We start with a nanobody positioned against a bacterial thioesterase.

The target sequence: MFNSKVTIKSLNKLRNNMVGHVGIEFLEVSEGFIKASMPVDERTTQPFGLLHGGASVVLAETLCSVGALLHIDQEDQVAVGQEINANHIKSVKNGLVYGEAKAIHMGKKTHVWETRIVDEENQLICISRMTVAIITKKK

The starting design: QVQLQESGGGLVQAGGSLRLSCAASGNDFSKYSAGWYRQAPGKEREFVAAITRDGGPYYADSVKGRFTISRDNAKNTVYLQMNSLKPEDTAVYYCASGGLKYWGQGTQVTVSS

Nothing here comes from experiment: structures and binding effects alike are computational predictions. Numbering runs sequentially along each chain, with no antibody scheme.

The nanobody lies across the target's strands and neighbouring loops. In CDR2, its Y58 rests against target P39, D41, G95 and L96 and hydrogen-bonds to D41 and R43. In CDR3, the backbones of G98 and G99 bond to target K35, L100 meets target Y98, E120 and N122, and K101 forms a salt bridge with target E28. The framework joins in too: Y37 and F47 engage the target loop around E120, while D61 pairs with target K93.

We compare each candidate with the best design so far, which we call the reference.

## Candidate 1: A50I, Y58H, L100K

Computed against the reference, A50I with Y58H and L100K is strongly negative for binding. No reliable pose emerges, so we can only reason from the old contacts. Isoleucine adds bulk beside target L96, histidine shortens the reach toward target D41 and R43, and lysine puts a charge where leucine was nestled. Any of these could hurt.

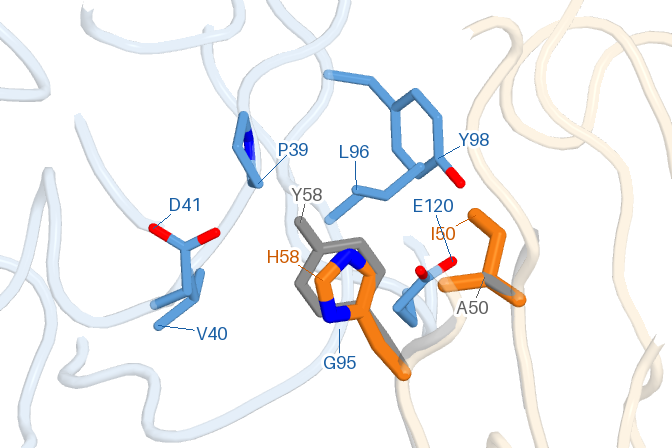
Y58H and A50I, laid onto the earlier pose near target P39, D41 and L96, with old side chains gray, new ones orange and target residues blue. Dashes in these pictures mark polar contacts in a single prediction; the description keeps to bonds found in a majority of the models.

## Candidate 2: Y32F, Y59F, L100A

Predicted binding for the Y32F, Y59F and L100A variant seems far weaker than for the reference. Its placement is uncertain. Each tyrosine loses only a hydroxyl, whereas alanine removes most of the side chain lying against target Y98, E120 and N122. That lost packing is a plausible cause, though it is not tested alone.

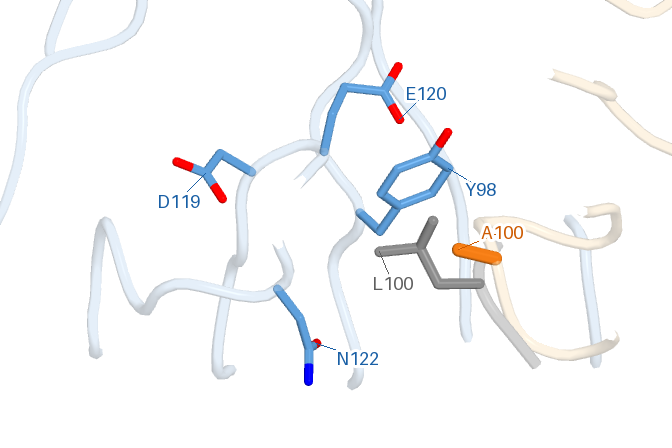
L100A, overlaid on the earlier pose beside target Y98, E120 and N122.

## Candidate 3: G98R, L100Y

Following G98R and L100Y, we expect the target to be bound far worse than by the reference. In the reference, binder G98 brings its backbone up to target K35, and L100 is already in close contact with the target. Larger side chains may disturb that approach, but we have no trustworthy pose to check.

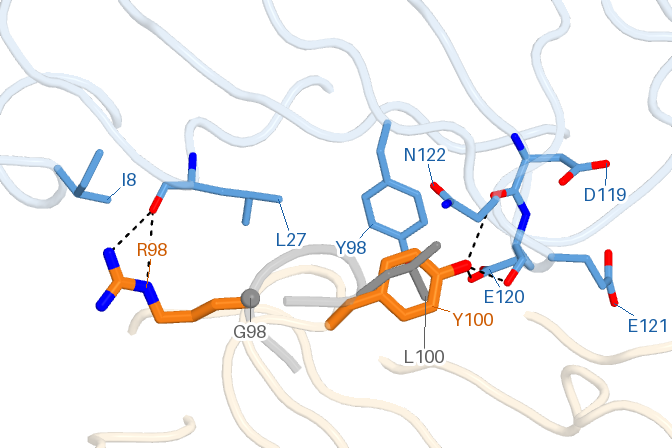
L100Y and G98R, with target L27, Y98, E120 and N122.

## Candidate 4: Y58F, Y59F, K101N

Our model estimates that Y58F, Y59F and K101N together greatly diminish binding. The complex is unresolved, but consider the chemistry. Phenylalanine at 58 keeps the ring without the hydroxyl that can bond to target D41 and R43, and neutral asparagine cannot keep the salt bridge to target E28. Losing these polar links may be the cost.

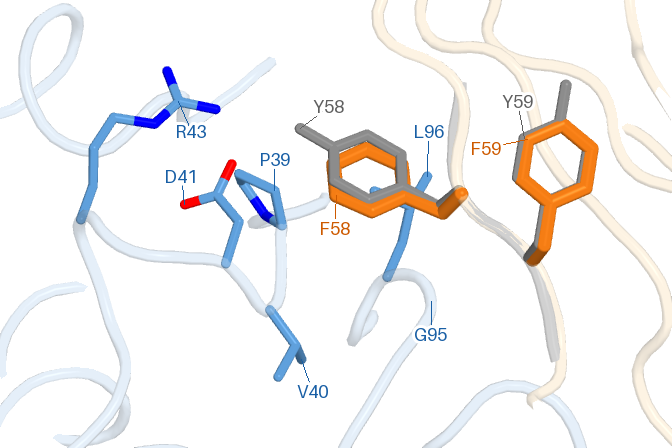
Y58F and Y59F, placed on the earlier pose with target P39, D41, R43 and L96.

## Candidate 5: K31D, P57A, L100H

For K31D, P57A and L100H, the computed outcome against the reference is positive for binding. Histidine gives up packing with target N122, but stays against Y98 and E120 and adds a hydrogen bond to E120. Binder K101 also settles against target E28.

Binder position 31, which leaned on target I8, now only brushes that area, and position 57 has no lasting contact before or after. The new hydrogen bond is an attractive explanation, but the credit belongs to the set. All three substitutions enter the reference.

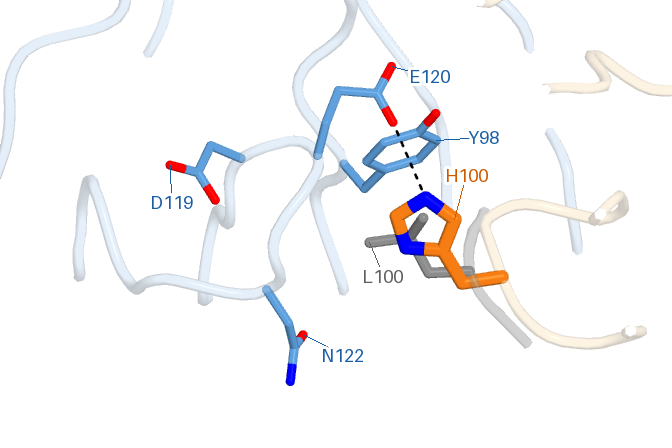
L100H among target Y98, D119, E120 and N122.

## Candidate 6: D28S, S33D

With D28S and S33D, modelled binding strength seems far lower than for the reference. Position 28 loses a faint touch on target K9. At 33, where serine only grazed the surface, aspartate gains a hydrogen bond to target S37 and contact with L96, but brings its negative charge near target E25.

Elsewhere, binder H100 gains a bond to the backbone of target E120, while F47 loses its backbone bond to target E121 and K101 its packing against target E28. Repulsion and these losses may outweigh the gains.

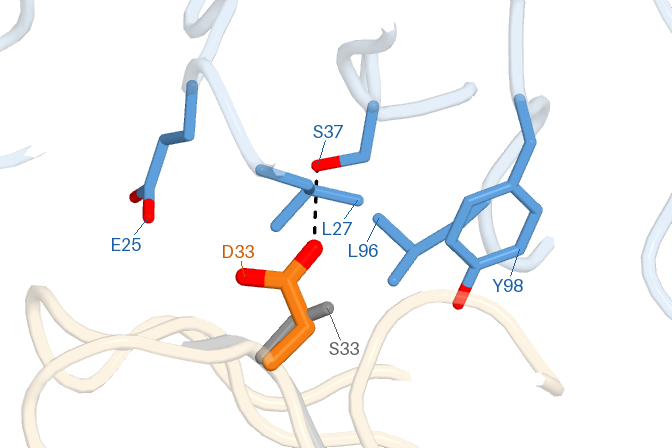
S33D, with target E25, S37 and L96.

## Candidate 7: S33H, R53S

Following S33H and R53S, the target is predicted to be bound better than by the reference. Histidine reaches further than serine, lying against target L96 and Y98 and hydrogen-bonding to the latter. At 53, serine gives up arginine's packing with target N12 and E25, but keeps the backbone bond to E25 and adds another hydrogen bond there.

Binder D54 is also no longer close to the like charge of target E25, although A50 eases away from target L96. Better filling and better polar pairing may both contribute, and we carry both substitutions forward.

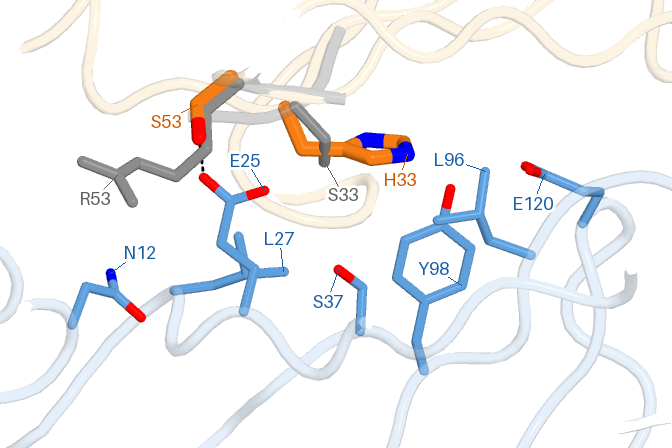
S33H and R53S, with target N12, E25, L96 and Y98.

## Candidate 8: A50E, S53L, Y58T

Our model estimates that A50E, S53L and Y58T sharply reduce binding. It finds no convincing pose, leaving several suspects. Glutamate introduces an acid near target E120, leucine has no hydroxyl to offer target E25, and threonine is probably too short to cover the tyrosine's patch.

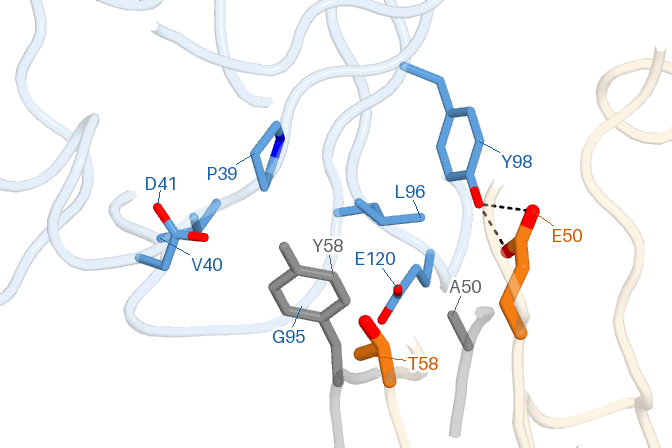
Y58T and A50E, with target P39, D41, L96 and E120.

## Candidate 9: H33P, G56N, H100L

Computed against the reference, H33P with G56N and H100L comes out positive for binding. Proline trades histidine's contacts with target Y98 for a seat against L27 and L96, a nonpolar pair that suits its ring. Binder A50 regains contact with target L96, and position 56, previously out of steady contact, just reaches target R43.

Leucine at 100 recovers target N122 while surrendering the hydrogen bonds to E120, and binder K101 loses its packing against target E28. So a design can give up hydrogen bonds and still improve, perhaps through better nonpolar fit. This becomes the reference.

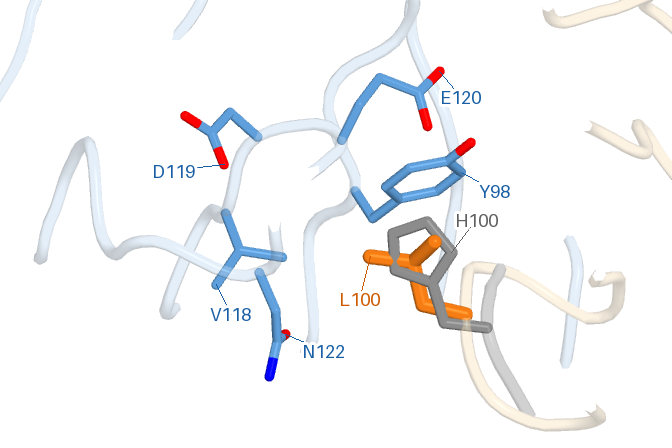
H100L beside target Y98, V118, E120 and N122.

## Candidate 10: P33K, Y59N, G99W

Predicted affinity for the P33K, Y59N and G99W variant seems far below that of the reference. With no dependable pose, we return to the old surroundings. Lysine puts a charge beside target L27 and L96, and tryptophan may distort the backbone that bonds to target K35. Binder Y59 had only a glancing contact with target N94 to lose.

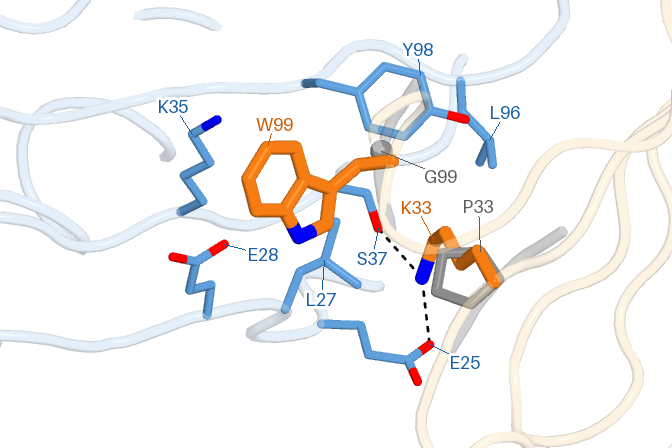
P33K and G99W, with target L27, E28, K35 and L96.

## Candidate 11: Y32N, Y58A, G98F

After Y32N, Y58A and G98F, we expect the target to be held far more weakly than by the reference. Alanine at 58 keeps only target G95, losing the wider packing and the hydrogen bonds to D41 and R43. Asparagine at 32 scarcely reaches target L27, where tyrosine rested. Binder F98 retains the backbone bond to target K35, so the missing tyrosines look the likelier cause.

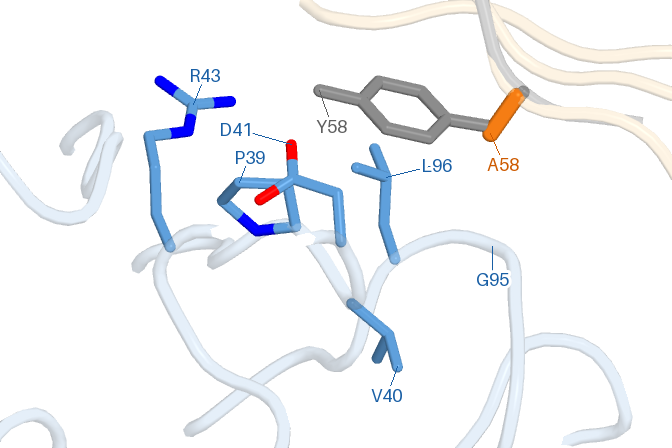
Y58A, with target P39, D41, R43, G95 and L96.

## Candidate 12: D54K, G99R, L100W

By our model's estimate, D54K, G99R and L100W greatly weaken binding. Swapping an acid for lysine near target E25 sounds helpful, but it comes with bulky additions where CDR3 meets target K35 and Y98. Crowding there is a reasonable guess, though the pose is too uncertain to confirm it.

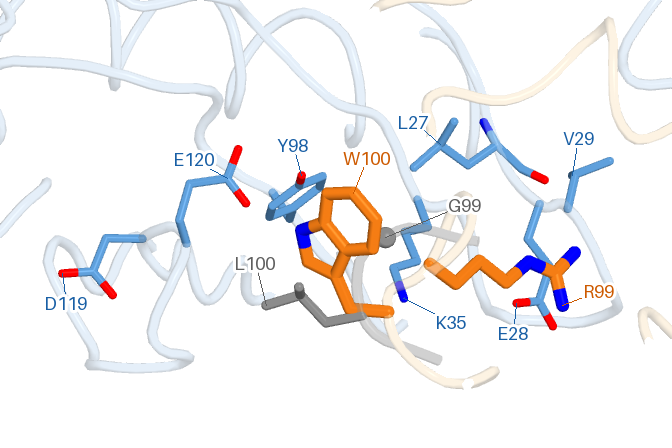
L100W and G99R, superimposed on the earlier pose near target E28, K35, Y98 and E120.

## Candidate 13: P33S, S53R

For P33S and S53R, the computed comparison with the reference is negative for binding. Both restore starting residues. Serine only skims target L27 and L96, where proline sat closely. Arginine regains packing with target N12 and E25, but loses the extra hydrogen bond to E25 and approaches the positive charge of target R15. A new contact between binder T52 and target L96 apparently does not compensate.

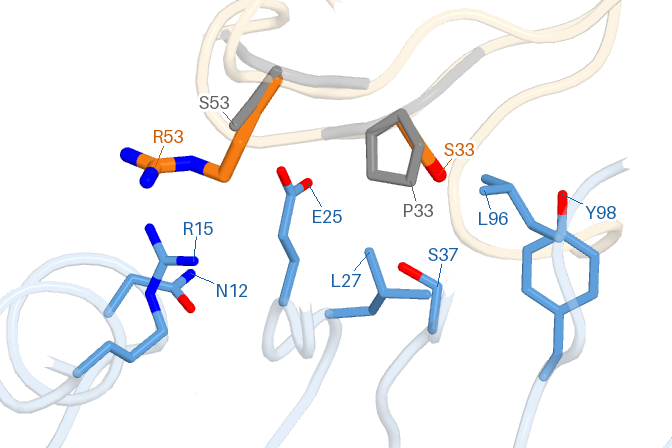
P33S and S53R, with target R15, E25, L27 and L96.

## Candidate 14: Y58V, L100F

Modelled binding strength for the Y58V and L100F variant seems much lower than for the reference. No clear binding arrangement is found. Valine lacks the tyrosine's reach and hydroxyl, while rigid phenylalanine may fit poorly beside target Y98 and E120. We cannot separate the two effects.

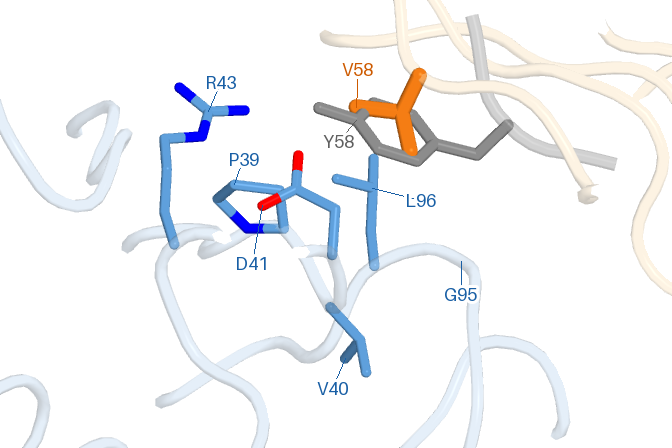
Y58V, with target P39, D41, R43 and L96.

## Candidate 15: D31N, Y32F, Y58I

Following D31N, Y32F and Y58I, the target is predicted to be bound worse than by the reference. Position 31 loses only a light touch on target K9, and phenylalanine at 32 preserves the contact with target L27. Isoleucine at 58 fits against target P39, N94 and G95, but lets go of L96 and the hydrogen bonds to D41 and R43. That is the most visible loss, and probably the important one.

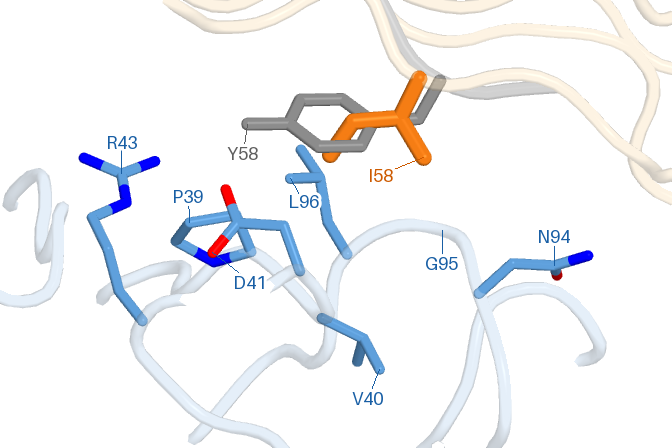
Y58I, with target P39, D41, R43, N94 and G95.

## The resulting design

The best design overall is candidate 9, with this sequence: QVQLQESGGGLVQAGGSLRLSCAASGNDFSDYPAGWYRQAPGKEREFVAAITSDGNAYYADSVKGRFTISRDNAKNTVYLQMNSLKPEDTAVYYCASGGLKYWGQGTQVTVSS

It carries K31D, S33P, R53S, G56N and P57A. Its interface is confidently modelled, and it is predicted to bind far better than the starting design.

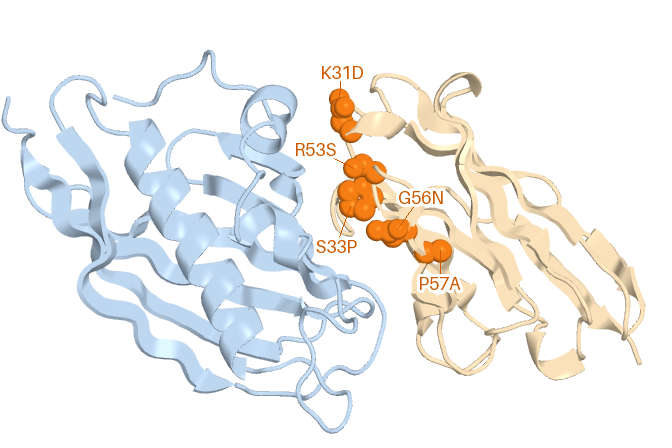
The whole final complex, with the target pale blue, the binder pale orange and side chains that differ from the start as orange spheres.

So what does this target want from a binder? The predictions favor tyrosine at 58, with a ring for the patch around target P39 and L96 and a hydroxyl for D41 and R43. Every candidate replacing it fares worse, though always alongside other substitutions. They favor an aromatic ring at 32 against target L27, an uncharged side chain that fits against target L96 at 33, such as proline, and a small hydrogen-bonding residue at 53 facing target E25.

In CDR3, they favor glycines at 98 and 99 beside target K35, leucine or histidine at 100, and lysine at 101 opposite target E28. Framework Y37, F47 and D61 also carry contacts, but are never varied. The predictions steer us away from charge at 33, from enlarging A50 or those glycines, and from tiny, charged or large aromatic side chains at 100, with the caution that each lesson comes from substitutions made in combination.